The target is a DUF3846 domain-containing protein from Bacillales, or possibly just one domain of it.

Target sequence: MKFYVISFDTKLFKMNAEVIKIEWAIHDIYYELSSILGSDSLEFVDFNDEVVMVIDEDGKFKKNNPIFRVITDDGITLDLAGKILFARNVENEFSTDIGSIMAEDIFYLRNNLNIQLLGVVKGE

The site combines a helical face (A103, E104, I106, F107, R110, N111), strand residues (K2, V19, K21) and loop residues (E23, I101, M102). An 88-residue minibinder meets it with its first two helices and a loop.

Starting binder: MNEEEYDELMDDVFLVAMDIFERNGNLDEFEKLFKAWDEDPDFEEKKKVFKELKKFVDQEDFDKAAKSFGGEGEDLQEFFKELLKEAA

This is the structural model for those sequences.
């Protein structure tokens, strides 16, 4: 199972994008998402009809987390804190099922994703 | 190998190839090949796609990029070798 992840590289001071493949994630996808995002509290936000963004629900309260401004395909402006994980929304018995990001989705995102680093969370 | 397993491996092949094309400044060529693949080609058209892919991605570059692509990088490398044999 594959995910496309946007993060902030504090050493290079720049936005980073990577593909993460999880070979055994099929059995406990939410554990893997929590591990990647560093949080037990996840928030799911639609990017378009097929792609969902997964973030740390509490990321805006964590010192030095990046703050990204994302414009969804529907034109909705969002300010999201922490890593942003892109996955497919799989229509199953469960409303929150997550599927593997595909090469076509990554090619689309690389060419069309409107994202801007606004800054970092100032901690308390 | 069933159809689902083949499709997943092909998706992984194109994803690894996309990174190689991007590094070499050839994303326009990647887009053409990927669209041709996405149009559900028959066997002879698949061979043409693989012949074109081979012009931009050699085995050594693919093997290096695939090593960082999850824990099954060796299976993907072997699958790519078999794809290139079919293009011959």

Every structure and every effect on binding described here is a computational prediction, and none has been measured. Each candidate is made from the best design so far, called the incumbent, and is compared with it.

After D11P and E22R, how well does the binder bind? Probably far less well, and no reliable pose is predicted. In the incumbent, the first helix carries both residues. D11 forms a salt bridge with target K2, rests against target M102 and A103, and hydrogen-bonds to the A103 backbone, while E22 pairs with target R110. Proline removes a charge and tends to disrupt helices, and arginine would face a like charge. Either could explain the loss.

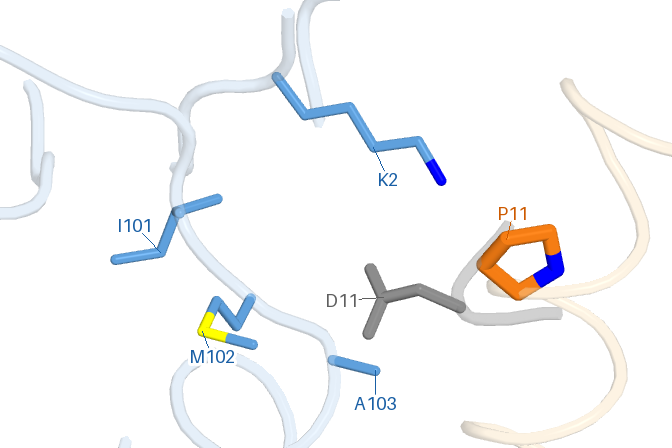
D11P is shown with target K2, I101, M102 and A103, with the old side chain gray, the new one orange and the target's residues blue. Throughout, dashed lines are the polar contacts of just the one model drawn; the discussion ignores those that don't recur across predictions.

Does E22L hurt binding? Yes, the prediction is much worse, with no dependable placement on the target. Leucine suits a helix but cannot replace the salt bridge from binder E22 to target R110. Since this change comes alone, it suggests that the acid matters even though binder D19 also pairs with that arginine.

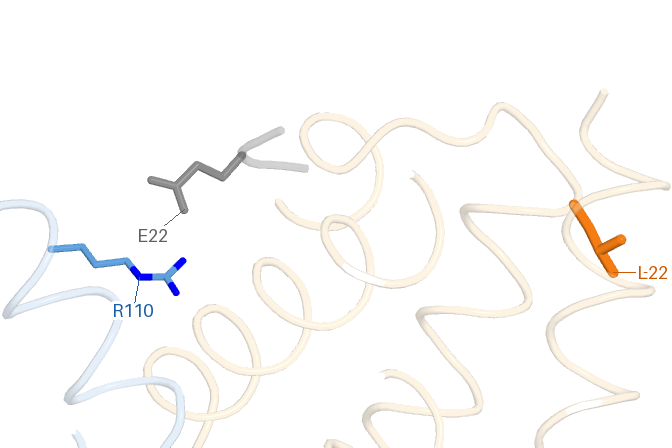
E22L is shown with target R110.

Is the candidate with D11V and F69E a stronger binder than the incumbent? No, it is predicted to be far weaker, and its position is unresolved. Valine can make neither D11's salt bridge to target K2 nor its hydrogen bond to target A103. In the binder's loop, F69 lies against target K2 and K21. Glutamate might attract those lysines, but it gives up the ring's broad surface. The two effects cannot be separated.

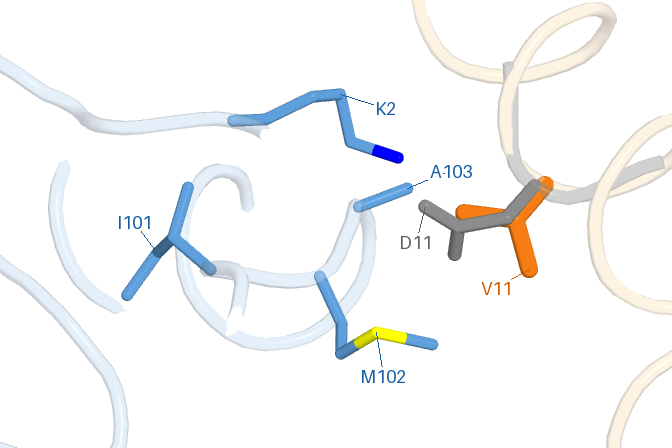
D11V is shown with target K2, I101, M102 and A103.

Do D11H, L15R, D19G and E72M compromise recognition of the target? Yes, severely in the prediction, which offers no trustworthy complex. Binder D11 and D19 lose the acids that pair with target K2 and R110. Binder L15, nestled against target K2, A103 and I106, becomes a positive residue in a largely nonpolar spot beside a lysine. E72M removes a like charge near target E23, but any benefit is hidden.

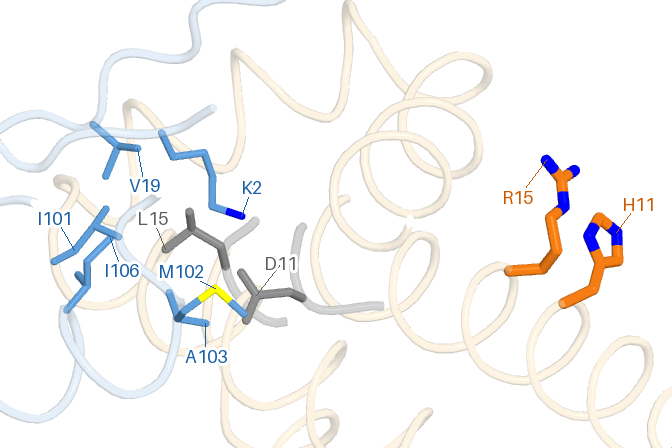
L15R and D11H are shown with target K2, V19, I101, M102, A103 and I106.

If E72I went into the binder, would the complex be more or less stable? About equally stable, by computation, so the incumbent stays. Loop residue E72 touches target E23 despite their shared negative charge. Isoleucine removes that repulsion and touches both E23 and target K21, but binder F69 loses its own contact with K21. The gain and the loss may cancel.

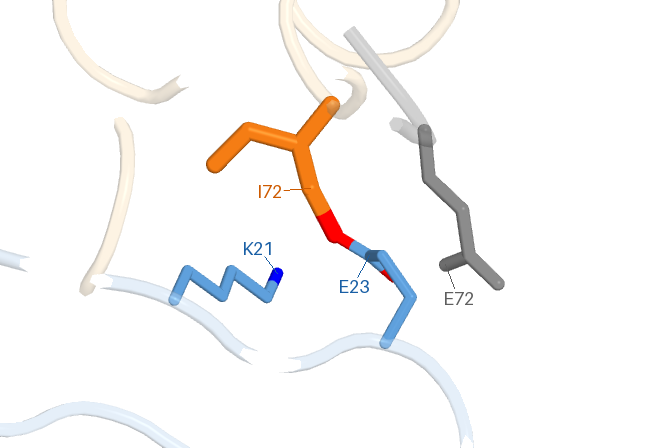
E72I is shown with target K21 and E23.

Is there any binding benefit from D12Q? None, it is a large predicted liability and leaves the pose uncertain. From the first helix, binder D12 forms salt bridges with both target K2 and K21. Glutamine can hydrogen-bond, but it is neutral and longer, so polarity alone seems insufficient between these lysines.

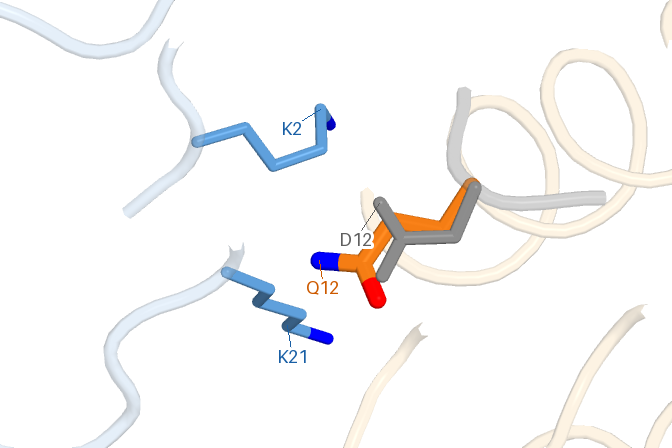
D12Q is shown with target K2 and K21.

After E8D and E31G, how well does the binder bind? Probably better, and this candidate becomes the incumbent. Binder position 8 has no lasting target contact with either acid. In the second helix, E31 leans on target F107, whereas glycine only grazes it. Elsewhere, binder M18 gains contact with target I106, and E22 packs against target R110. Removing a charged side chain beside the ring may let the binder settle closer, though neither change is tested alone.

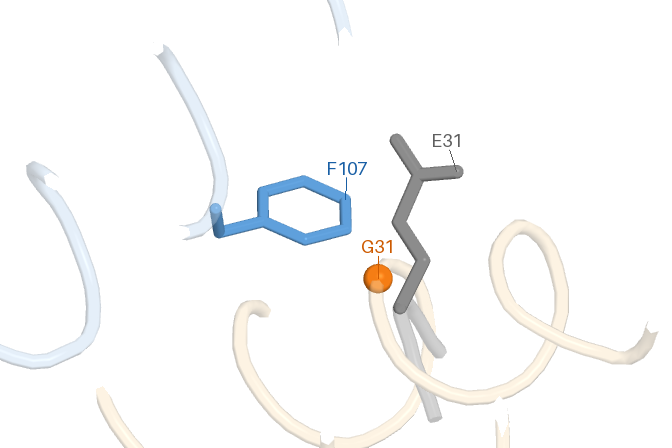
E31G is shown with target F107.

Do D12E, L15Y, L27I and G31N hurt binding? Yes, greatly, according to a prediction that finds no convincing pose. D12E keeps the charge that serves target K2 and K21 but lengthens its reach. L15Y brings a large ring to the spot by target A103 and I106. L27I and G31N reshape the binder's second helix where it meets target F107. Crowding is plausible, but no single change can be blamed.

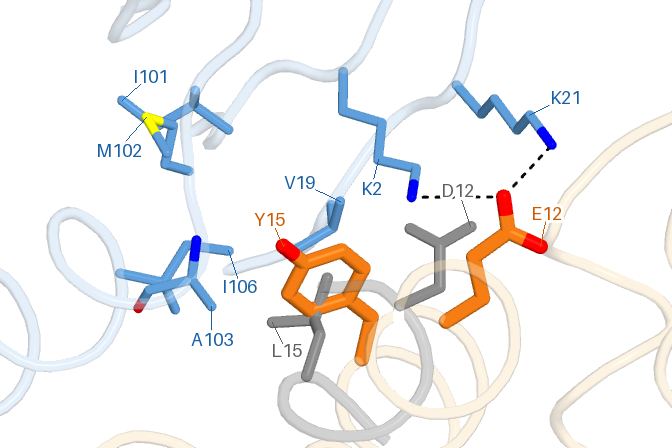
L15Y and D12E are shown with target K2, V19, K21, I101, M102, A103 and I106.

Is the L15I candidate a stronger binder than the incumbent? Yes, it is predicted to be much stronger, and it takes over. Isoleucine keeps leucine's contacts with target K2, A103 and I106 and adds target V19. The two side chains have the same size and similar nonpolar character, so the gain likely comes from shape. Branching nearer the backbone appears to fit this space between the target's strands and helix.

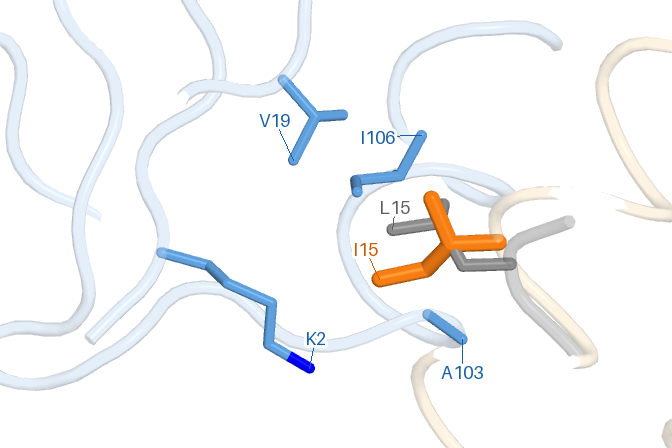
L15I is shown with target K2, V19, A103 and I106.

Do D11Y, M18E, L27K and F69I compromise recognition? Yes, predicted recognition falls sharply, and the binder has no settled position. Tyrosine removes D11's charge pairing with target K2. Binder M18 lies across target A103, I106, F107 and R110, and binder L27 rests on F107, so two charges enter a mostly nonpolar patch. F69I shrinks the side chain covering target K2, V19 and K21. Any of these could contribute.

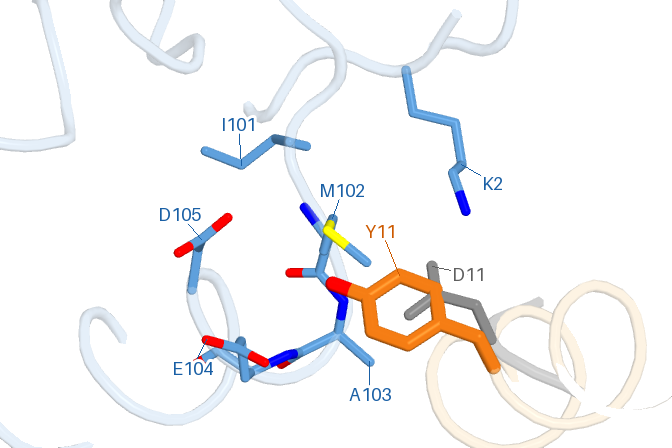
D11Y is shown with target K2, I101, M102, A103, E104 and D105.

With D8E, V16I, F34L and D38L, would the complex be more or less stable? More stable, the prediction says, and all four changes are carried forward. In the binder's second helix, L34 keeps the phenylalanine's contacts with target A103 and E104 and adds F107. D38L replaces a like charge near E104 with a side chain that packs against it. The restored binder E8 just brushes target K2 and K21, and position 16 stays out of steady contact. Better packing and less repulsion are plausible reasons, but the credit belongs to the set.

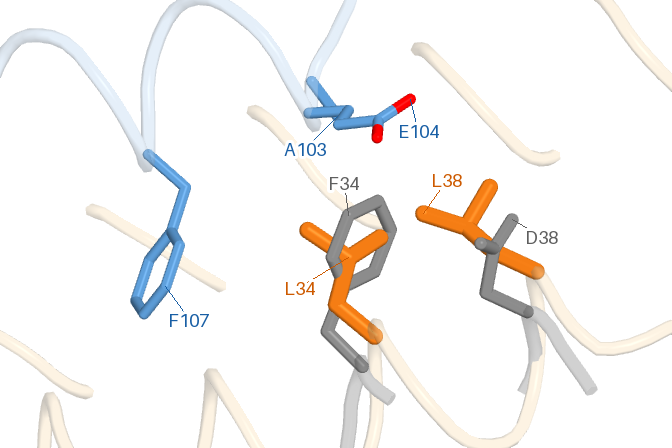
F34L and D38L are shown with target A103, E104 and F107.

Is there any binding benefit from D19P, N24D, D28K and G71L? None, the set is a major predicted liability with no credible pose. Proline removes binder D19's salt bridge to target R110 and may bend the first helix. Binder G71 makes a backbone hydrogen bond with target E23, and leucine could restrict the loop shape that allows it. Binder N24 and D28 have no regular target contacts, so their part is unclear.

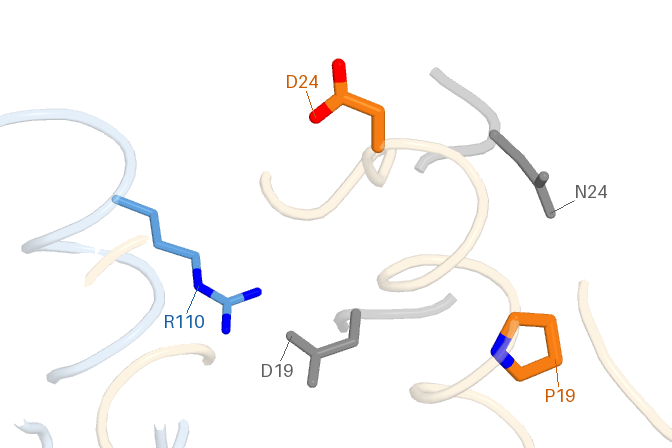
D19P and N24D are shown with target R110.

After D12G, F14Y, F30G and G71A, how well does the binder bind? Probably far less well, and the complex cannot be modelled with confidence. The new glycines remove D12's salt bridges to target K2 and K21 and F30's packing on target F107, and may loosen both helices. F14Y enlarges a residue that only skims target A103, while G71A alters the loop at target E23. The earlier D12Q result makes the missing acid a likely contributor.

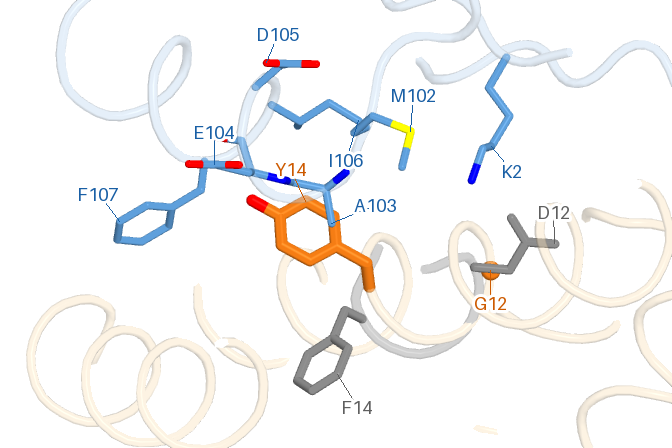
D12G and F14Y are shown with target K2, M102, A103, E104, I106 and F107.

Do D12Q and G71Y hurt binding? Yes, predicted binding drops steeply, without a reliable pose. Glutamine again removes the salt bridges to target K2 and K21, and tyrosine adds bulk where the binder's backbone bonds to target E23. D12Q alone was very damaging in an earlier design, so this says little about G71Y.

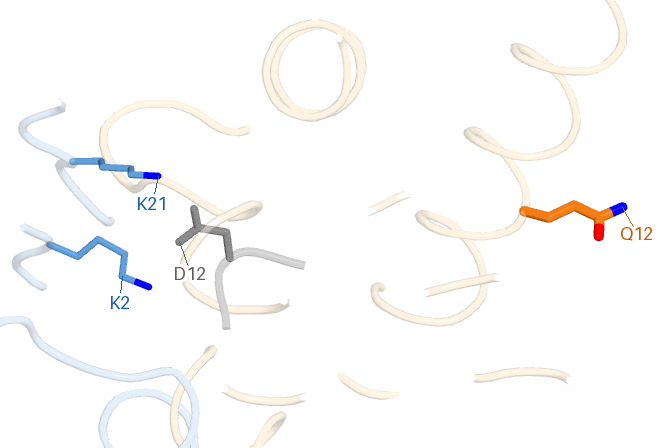
D12Q is shown with target K2 and K21.

Is the E3R candidate a stronger binder than the incumbent? No, it is predicted to be about equivalent and is not kept. Near the start of the binder's first helix, neither side chain holds a contact with the target. Binder E8 gains a salt bridge to target K21, without an evident overall benefit.

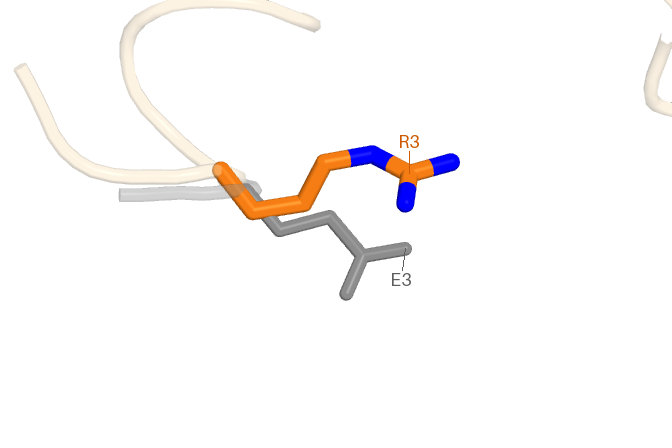
E3R is shown, with no target residue close enough to draw.

Does F30K compromise recognition? Yes, the computed loss is large. Binder F30 packs against target F107, whereas lysine makes no steady target contact. Binder L27 also loses F107, D11 loses target M102, and M18 loses target A103. Binder F14 gains contacts with A103 and F107, and E8 pairs with target K21, but these do not compensate. The ring at position 30 seems to support the surrounding interface as well as its own contact.

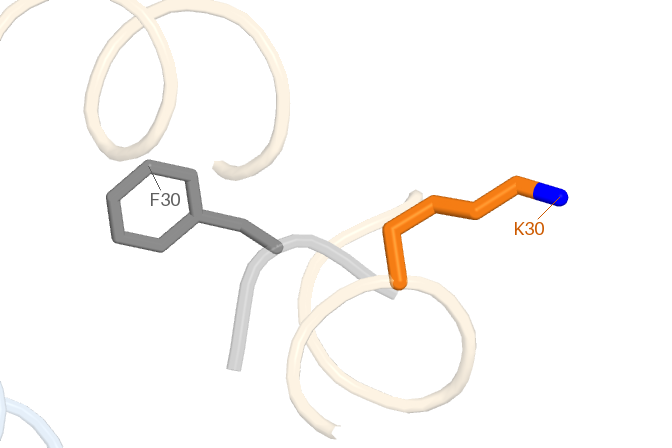
F30K is shown, with no target residue close enough to draw.

If V13I and D75G went into the binder, would the complex be more or less stable? About equally stable in the prediction, so the incumbent remains. Position 13 in the first helix and position 75 in the fifth have no persistent target contact before or after, which fits the small effect.

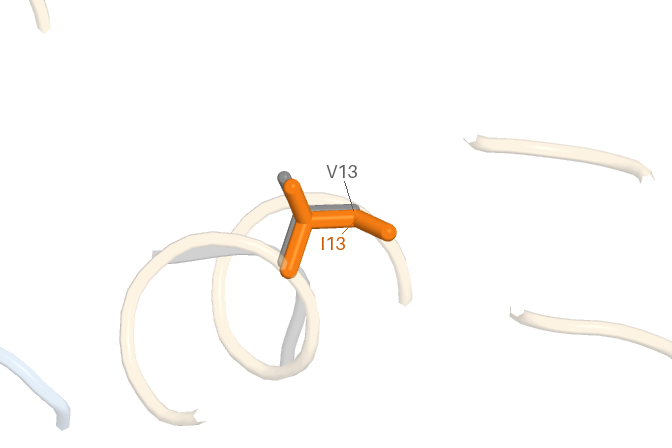
V13I is shown, with no target residue close enough to draw.

The best design overall is the candidate made with D8E, V16I, F34L and D38L. Because position 8 returns to glutamate, it differs from the start by L15I, V16I, E31G, F34L and D38L. It is predicted to bind far better than the start, with a confidently modelled interface.

Final binder: MNEEEYDELMDDVFIIAMDIFERNGNLDEFGKLLKAWLEDPDFEEKKKVFKELKKFVDQEDFDKAAKSFGGEGEDLQEFFKELLKEAA

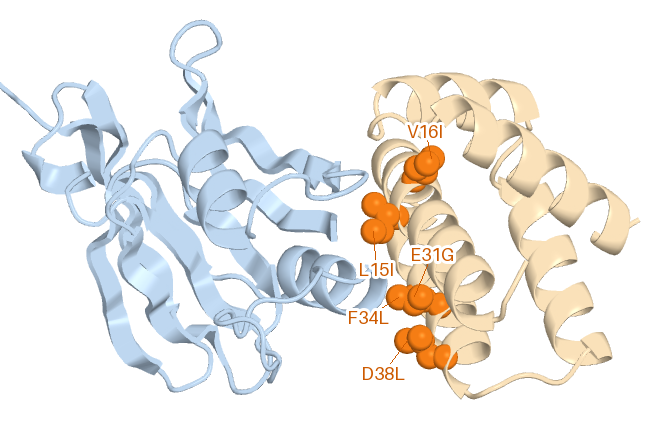
The whole final complex is shown with the target pale blue, the binder pale orange and the side chains that differ from the start as orange spheres.

For this target, the predictions favor a nonpolar center flanked by acids. Binder D11 and D12 serve target K2, with D12 also reaching K21, and binder D19 and E22 serve target R110. Single changes support the acids at 12 and 22, while 11 and 19 are altered only in combinations. Between these groups, binder position 15 favors isoleucine against target V19, A103 and I106, and M18 spans the target's helical face. Target F107 is best met by nonpolar side chains, with binder F30 joined by L27 and L34. Glycine at 31 and leucines at 34 and 38 belong to favorable sets, though their separate contributions are unknown. In the binder's loop, F69 covers the target's strand residues and G71 bonds to target E23 through the backbone.

The predictions argue against neutralizing the anchoring acids or putting a charge at position 30. With less certainty, they also discourage proline in the first helix and large or charged residues at 15. The changes tried at binder positions 3, 13, 72 and 75 make little predicted difference.